Side-chain substitutions in a minibinder against invertebrate-type lysozyme

The binding site on this invertebrate-type lysozyme from Neoheterodontei posed a mixed chemical problem. Its leucine, isoleucine and tyrosine side chains lay among acidic and basic residues and glycine-containing loops, so a binder had to cover nonpolar surface while accommodating nearby charges and backbone groups.

Target sequence: METVSVEEGLDFAPGMVSQKCLLCMCKLESGGCKPIGCRMDVGSLSCGYFQIKQPYWIDCGKPGKDWKSCSNDINCSSKCVQQYMKRYATHYRCPLNCEGFAREHNGGPNGCHSSRTLKYWELLQKIPGCKGVKFS

Starting 70-residue minibinder: MTKAESFAFFLRISVDFLKGEASEESKRLLRALRDAETHEELKAFAKKHNLEDYDASIARKLARYALDQQ

The two are predicted to dock like this:
């Protein structure tokens, strides 16, 4: 079994984004899927497991107590990603697969169609076990 | 180096690091990228290394992952 198995103690919120895709995104965003707190990223703070910015958290329906605490909670932050994709990936007609979701996560509402988010997808696939992530 | 070549270089040295094959210079560059925390620091890093600001932000994600696997 590959090291990216959710059976190794990571349970993300269910939804359109597969558990393996979330694990790969989590690893890339927080340097190994960790509650790393907030850091400045291109003019605004990104927080937690999935490096969620406040507008993203608002757009995903403001789950949890607040943006920062949700971003640093594995269940809440993955729920936010799932709800964000249900809202925006369907609206912007993203491919409903890991490439589409990852690019949407990186690029925002229309990110799955932006050429620059292809670089994010390329990097994601360099995480061990994540090349050619096939689930959905 | 073109901006595309610079991005590819940072991607490659991150992968080299993950494989235990990065040179000391490559390790130094990856740590410098990770440590460019403020907007101004990342922008200065991007300018110094001929990267788009967006590309530097993305490359830092993989550099961070690679360094954290020590």
């Amino acid at each position: 079994m590959e090291t990216v198995s959710v059976e190794e103690g990571l349970d993300f919120a269910p939804g359109m984004v597969s558990q393996k895709c979330l694990l790969c995104m989590c690893k890339l965003e927080s340097g190994g899927c960790k509650p790393i707190g907030c850091r400045m990223d291109v003019g605004s703070l990104s927080c937690g497991y999935f490096q969620i910015k406040q507008p993203y958290w608002i757009d995903c329906g403001k789950p949890g107590k607040d943006w920062k605490s949700c971003s640093n909670d594995i269940n809440c932050s993955s729920k936010c990603v799932q709800q964000y994709m249900k809202r925006y990936a369907t609206h912007y007609r993203c491919p409903l697969n890991c490439e589409g979701f990852a690019r949407e996560h990186n690029g925002g509402p229309n990110g799955c169609h932006s050429s620059r988010t292809l670089k994010y997808w390329e990097l994601l696939q360099k995480i061990p076990g994540c090349k050619g992530v096939k689930f959905s | 180096m073109t901006k595309a070549e610079s991005f590819a270089f940072f991607l490659r040295i991150s992968v080299d690091f993950l494989k235990g094959e990065a040179s000391e210079e490559s390790k130094r560059l990856l740590r410098a990228l990770r440590d460019a925390e403020t907007h101004e620091e990342l922008k200065a890093f991007a300018k110094k290394h001929n990267l788009e600001d967006y590309d530097a932000s993305i490359a830092r994600k993989l550099a961070r992952y690679a360094l954290d696997q020590q």

All structures and effects on binding described here were computed, not measured. The starting design met the target mainly through helices 1 and 4. Each candidate was made from, and compared with, the best design so far, called the parent. All substitutions were in the binder.

The first candidate, Ala59His/Lys61Phe, altered helix 4. Ala59 had grazed target Leu123, while Lys61 lay against target Leu28, Glu29 and Tyr120 and formed a salt bridge with Glu29. The candidate ranked far worse, and no reliable binding pose emerged. Loss of the charge pair or crowding by either new ring could have been responsible.

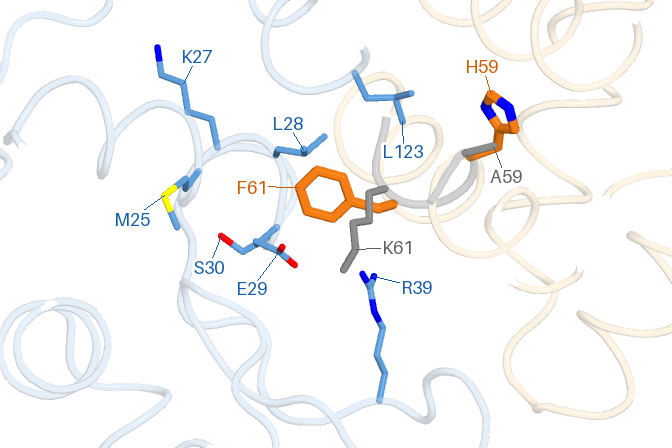
Ala59His/Lys61Phe overlaid on the parent's pose near target Leu28, Glu29 and Leu123, with old side chains in gray, new ones in orange and target residues in blue. Throughout, dashed lines are the polar contacts of just the one model drawn; the text follows the consensus of the predictions, so the two can differ.

Glu37Asp/Tyr54Glu changed a loop residue at the edge of target Met40 and a helix 4 tyrosine that hydrogen-bonded to target Asn106 and rested against Arg116. Predicted affinity fell. Asp37 kept the marginal loop contact, whereas Glu54 still reached Arg116 but lost the hydrogen bond. Replacement of the aromatic side chain seemed the likelier cause, although it was not isolated.

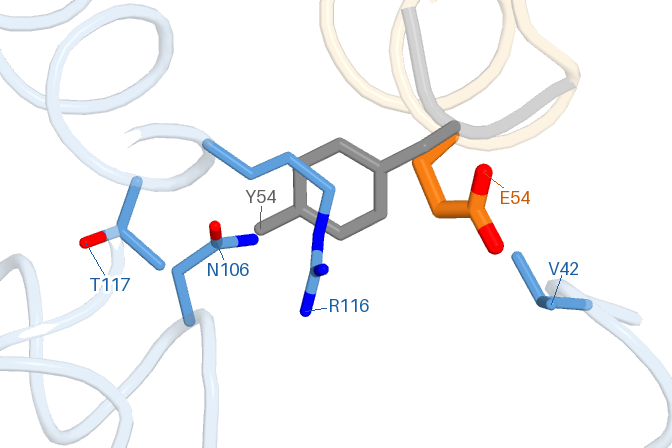
Tyr54Glu beside target Asn106 and Arg116.

Asp68Ala replaced an acid near the end of helix 4 that made only faint contact with target Gly31 and Lys34. This candidate ranked better and became the parent. Alanine touched the same residues just as lightly, so the contacts did not explain the gain. It may have favored the helix, or avoided the cost of placing a carboxylate beside the target's loop backbone.

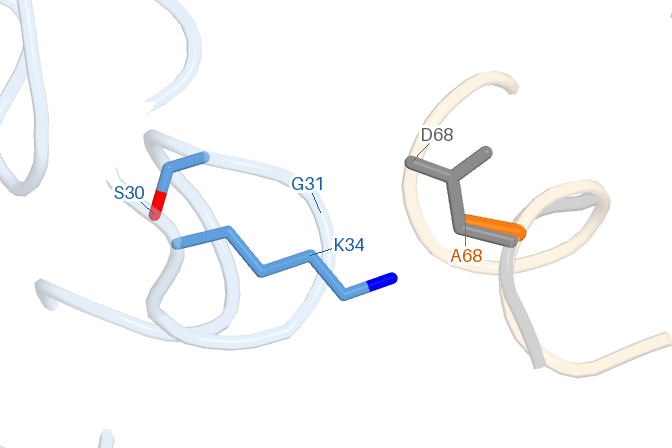
Asp68Ala beside target Ser30, Gly31 and Lys34.

In Tyr54Glu/Ala68Asp, acids replaced both the tyrosine facing target Asn106 and Arg116 and the alanine bordering target Gly31 and Lys34. Predicted affinity fell sharply. Glu54 lost the hydrogen bond and scarcely reached Arg116, while Asp68 remained peripheral. Reversing the preceding gain probably accounted for part of the fall, and losing the tyrosine may have added to it.

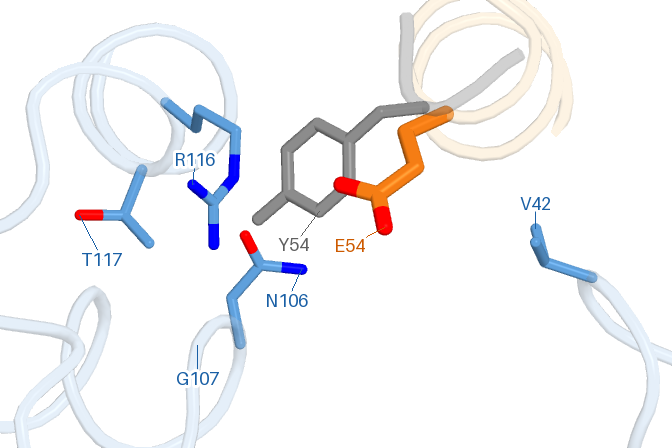
Tyr54Glu with target Asn106, Gly107 and Arg116.

Phe7Tyr/Tyr54Phe added a hydroxyl to the helix 1 ring lying on target Lys119 and Leu123, and removed one from the tyrosine bonded to target Asn106. The pair ranked far worse. Phe54 kept its contact with target Arg116 without the hydrogen bond, and Tyr7 only skimmed its partners. Binder Leu11 and Leu62 also lost contact with target Glu122 and Leu28, respectively. A hydroxyl at position 7 may have unsettled nonpolar packing, but either substitution could have contributed.

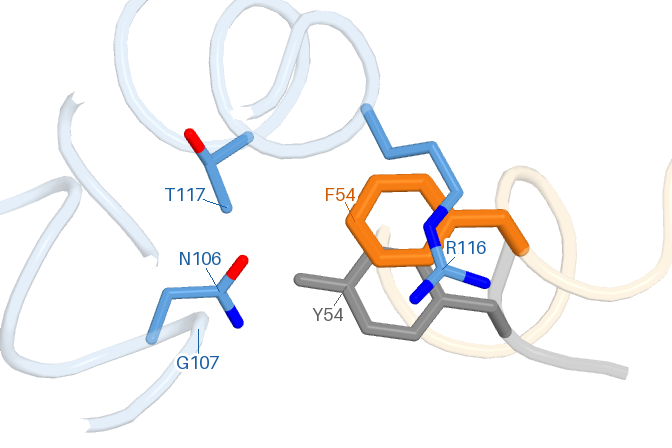
Tyr54Phe near target Asn106 and Arg116.

Phe7Asp/Tyr54Val removed both rings, the first from target Lys119 and Leu123 and the second from target Asn106 and Arg116. The combination was expected to hurt binding severely, and the binder could not be placed with confidence. A short acid and a small branched side chain presumably could not cover the same surface.

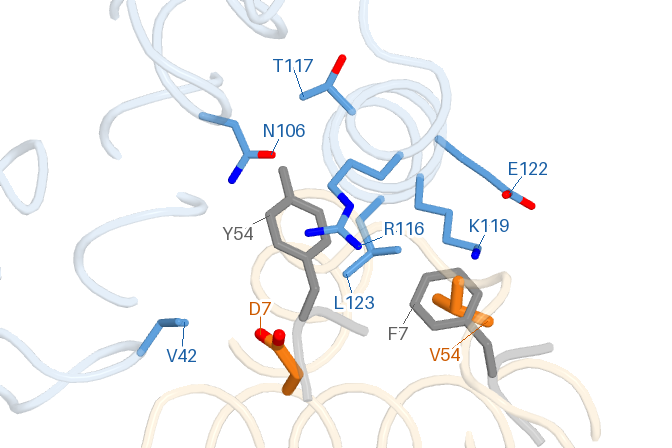
Phe7Asp/Tyr54Val overlaid on the parent's pose, with target Asn106, Arg116, Lys119 and Leu123.

Glu37Arg/Ala68Phe reversed a loop charge at the fringe of target Met40 and enlarged the alanine near target Gly31 and Lys34. A large fall in predicted affinity followed. Arg37 remained marginal, Phe68 settled against Gly31, and binder Arg64 lost its packing with target Arg39. The ring may have shifted the helix end, or the charge reversal may have been unfavorable near Arg39.

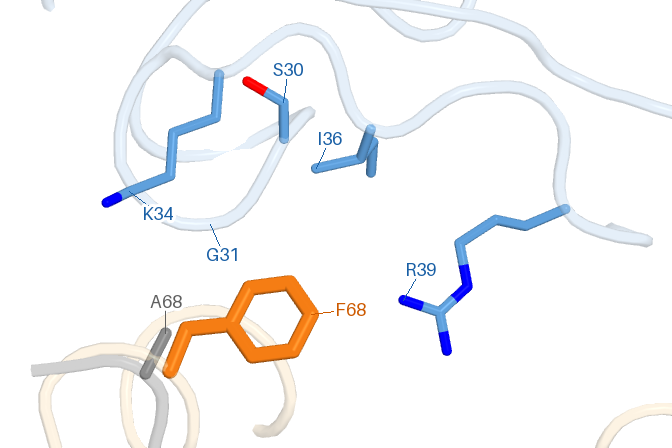
Ala68Phe with target Gly31, Lys34 and Arg39.

Phe7Asn/Arg60Met replaced the ring on target Lys119 and Leu123, along with a helix 4 arginine that bonded to the backbone of target Met40 and paired with Asp41. It ranked far worse. Asn7 only brushed Lys119, and Met60 lay against Asp41 without either polar interaction. Binder Leu11 and Asp55 lost packing, and new contacts, including a salt bridge from binder Lys61 to Asp41, did not compensate. The result suggested a need for nonpolar bulk at position 7, without excluding a role for Arg60.

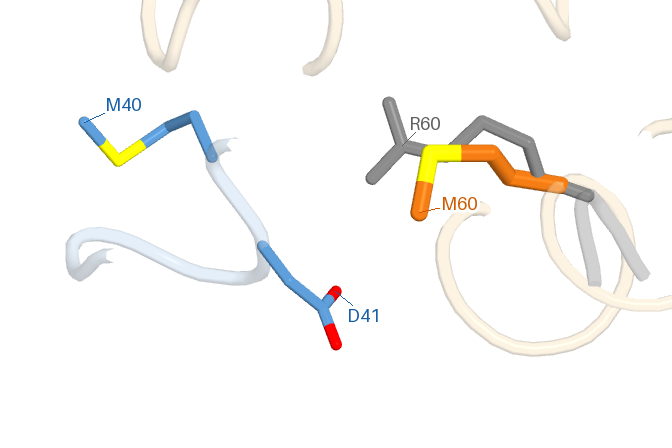
Arg60Met beside target Met40 and Asp41.

Ala4Glu/Leu11Ala altered helix 1, where Ala4 had no persistent target contact and Leu11 lay against target Glu122, Leu123 and Lys126. Predicted affinity rose, and both substitutions joined Asp68Ala in the parent. Glu4 formed a salt bridge with target Lys119, while Ala11 merely grazed Leu123. Binder Tyr54 gained packing with target Asn106, and binder Arg64 lost packing with target Arg39. The new charge pair may have outweighed the lost leucine contacts, or the smaller residue may have let the helix settle better.

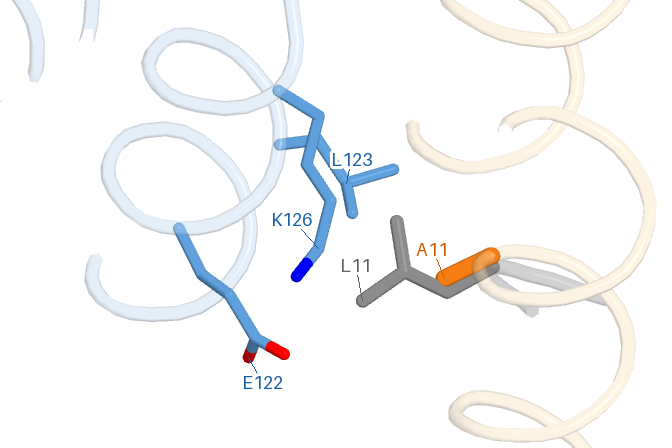
Leu11Ala facing target Glu122, Leu123 and Lys126.

Leu62Pro changed a helix 4 residue seated against target Leu28, Leu123 and Lys126. The substitution was expected to hurt. Proline retained both leucine contacts but no longer reached Lys126. Because it lacks a backbone amide hydrogen, it probably also strained the main binding helix.

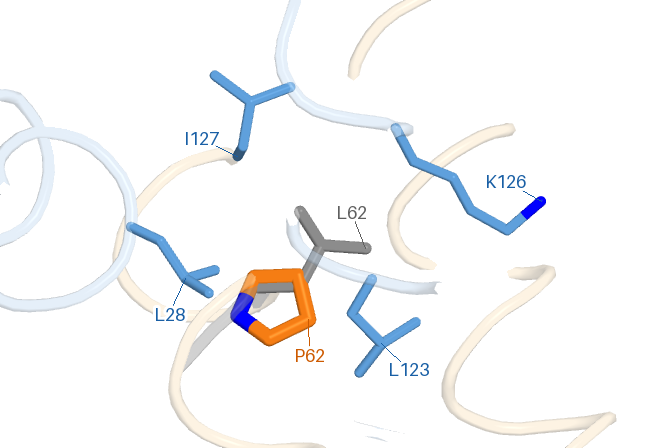
Leu62Pro among target Leu28, Leu123, Lys126 and Ile127.

Arg64Leu removed a positive charge on helix 4 that sat close to target Arg39. The ranking was essentially unchanged, and the parent was kept. Leu64 packed against Arg39, but binder Arg60 lost its bonds to target Met40 and Asp41. Any relief of charge repulsion may have been offset by that loss, or both effects may have been small.

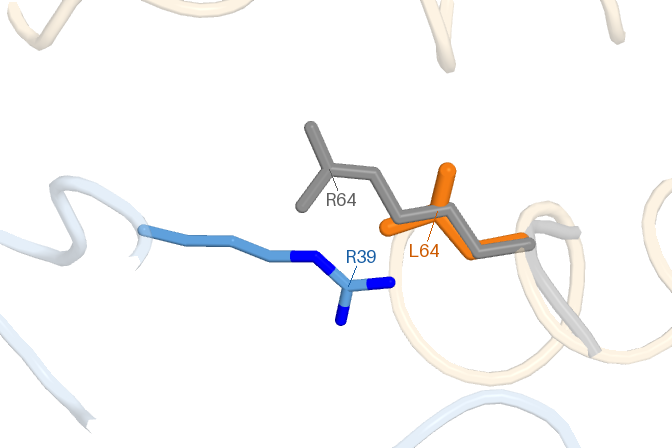
Arg64Leu beside target Arg39.

His39Gln/Asp55Glu replaced a helix 3 histidine that touched target Gly43 and bonded to its backbone, and lengthened the helix 4 acid paired with target Lys119. Predicted affinity held about level, and neither substitution was retained. Gln39 hardly reached Gly43, while Glu55 preserved the salt bridge. Binder Tyr54 exchanged its interactions with target Asn106 for contact with Lys119, and binder Arg64 regained packing with target Arg39. The lost hydrogen bonds therefore appeared replaceable.

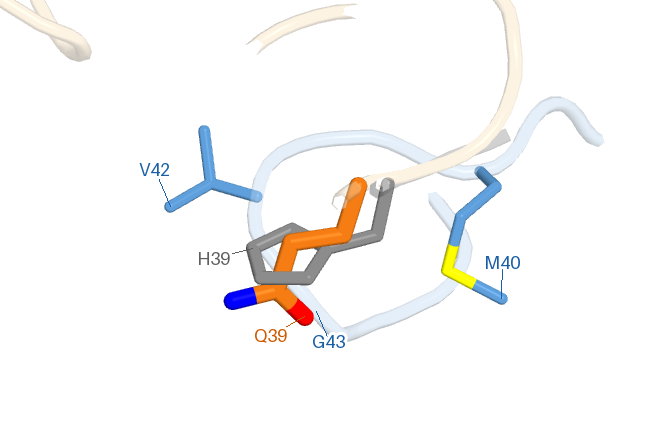
His39Gln near target Met40, Val42 and Gly43.

Ala68Met put a long, flexible side chain where alanine had lightly touched target Gly31 and Lys34. It ranked about the same, so alanine stayed. Methionine lay against Gly31 to no evident benefit, suggesting that the earlier gain here owed more to removing aspartate than to small size.

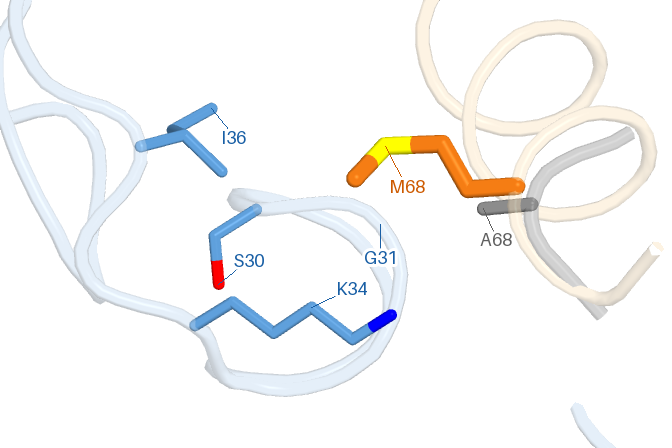
Ala68Met near target Gly31, Lys34 and Ile36.

Asp55Gln neutralized the acid that packed and formed a salt bridge with target Lys119. It was expected neither to help nor to hurt appreciably and was not carried forward. Gln55 kept the packing without the charge pair, binder Ala68 gained contact with target Gly31, and binder Tyr54 disengaged from target Asn106. A charge at position 55 seemed dispensable, perhaps because binder Glu4 also paired with Lys119.

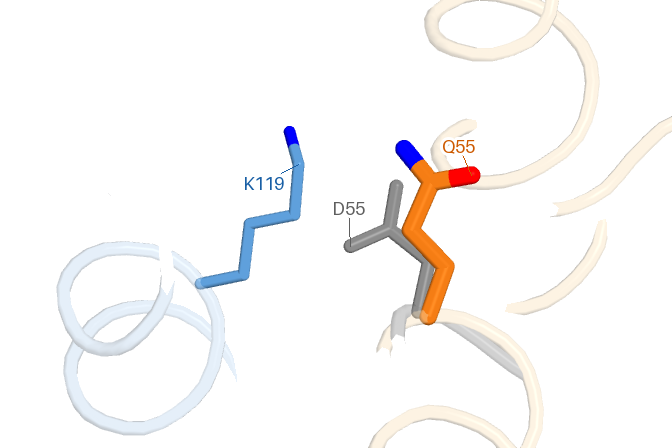
Asp55Gln beside target Lys119.

Ser57Glu/Lys61Trp changed two helix 4 residues, the serine hydrogen-bonded to target Asp41 and the lysine that met target Leu28, Glu29 and Tyr120. Predicted affinity fell steeply, leaving no dependable pose. Glutamate may have repelled Asp41, while tryptophan added bulk and could not pair with Glu29. As in the first candidate, an aromatic residue at position 61 accompanied a large loss, though its own share was unknown.

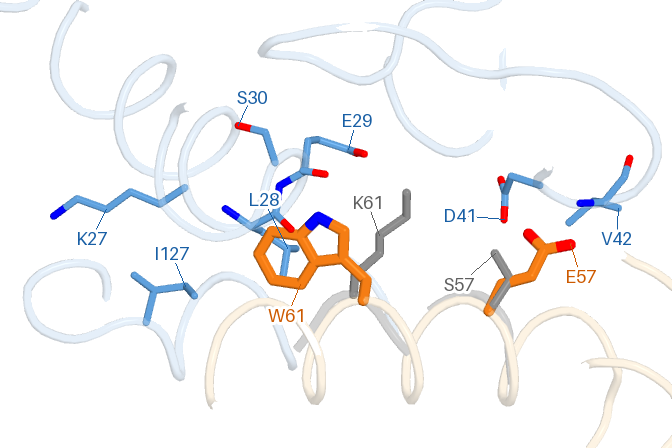
Ser57Glu/Lys61Trp overlaid on the parent's pose, with target Leu28, Glu29 and Asp41.

Ile13Leu/Leu42Gln involved residues in helices 1 and 3, neither in steady contact with the target. The candidate ranked far worse, and its placement was uncertain. Direct contacts offered no explanation. A polar glutamine or a differently branched leucine may have disturbed the internal packing that positioned the binding helices.

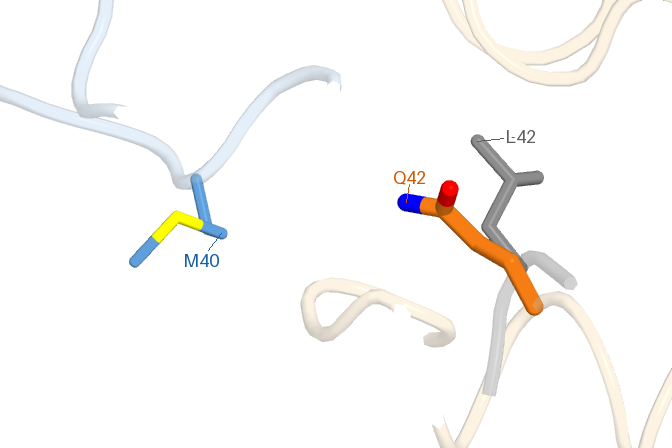
Leu42Gln shown with target Met40.

Ile58Val/Ala59Val shortened the helix 4 residue lying on target Lys119, Tyr120 and Leu123, and enlarged its neighbor at the edge of Leu123. Predicted affinity changed little, and the parent remained. Val58 kept only Leu123, which Val59 now also packed against, while binder His39 lost packing with target Gly43. Added nonpolar contact at one position may have balanced the loss at the other.

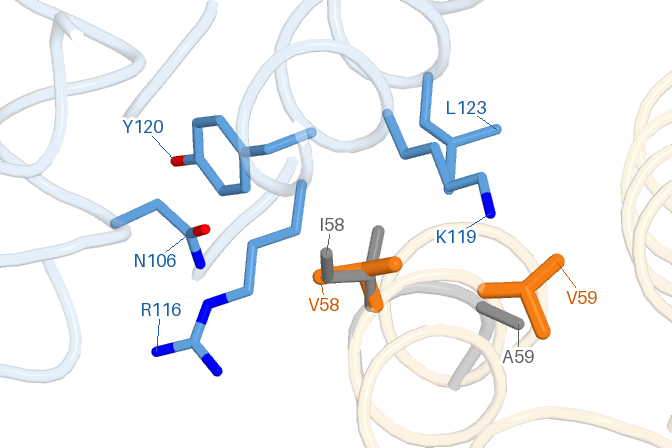
Ile58Val/Ala59Val near target Lys119, Tyr120 and Leu123.

Val15Trp/Tyr54Ala enlarged a helix 1 residue touching target Lys126 and removed the ring engaged with target Asn106 and Arg116. It ranked about level with the parent and was not adopted. Trp15 spread across target Leu123, Lys126 and Ile127, whereas Ala54 scarcely met Arg116. Binder Ile58 and Ala68 gained contacts, Leu62 lost some, and Arg60 lost its salt bridge. The tryptophan may have compensated for the missing tyrosine, although neither substitution was tested alone.

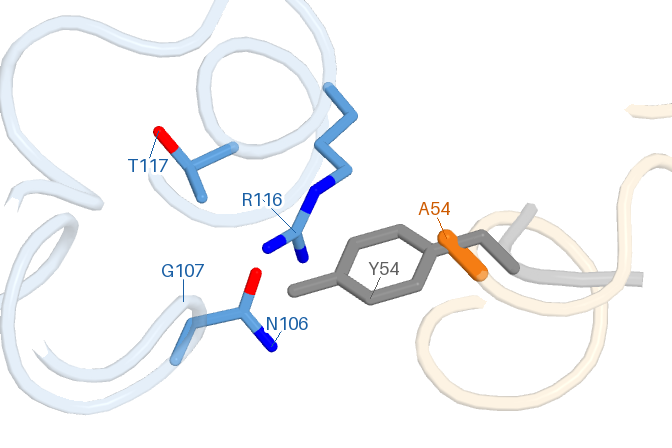
Tyr54Ala beside target Asn106 and Arg116.

The best design overall carried Ala4Glu/Leu11Ala/Asp68Ala. It ranked far better than the start, and its interface was predicted with confidence.

Final sequence: MTKEESFAFFARISVDFLKGEASEESKRLLRALRDAETHEELKAFAKKHNLEDYDASIARKLARYALAQQ

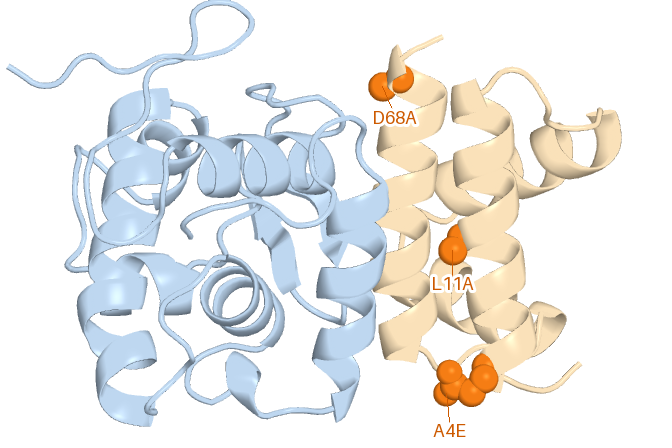
The final complex, with the target in pale blue, the binder in pale orange and the Ala4Glu/Leu11Ala/Asp68Ala side chains as orange spheres.

Taken together, the predictions favored a nonpolar center, with binder Phe7, Ile58 and Leu62 gathered around target Leu123. Binder Val15 adjoined this patch, and Tyr65, which was never varied, covered target Gly31, Gly32, Ile127 and Pro128. Complementary polar groups surrounded the center: binder Lys61 faced target Glu29, binder Ser57 and Arg60 faced target Asp41, and binder Glu4 and Asp55 faced target Lys119, although glutamine served about as well at position 55. Tyrosine was favored at binder position 54, but its hydrogen bonds appeared expendable, and alanine was tolerated there alongside Trp15. Position 68 suited alanine or methionine.

The predictions most directly disfavored aspartate at binder position 68 and proline at 62. With less certainty, because the evidence came from paired substitutions, they also argued against more polar residues at 7, glutamate at 54, aromatic residues at 61, and changes likely to disturb the binder's own core.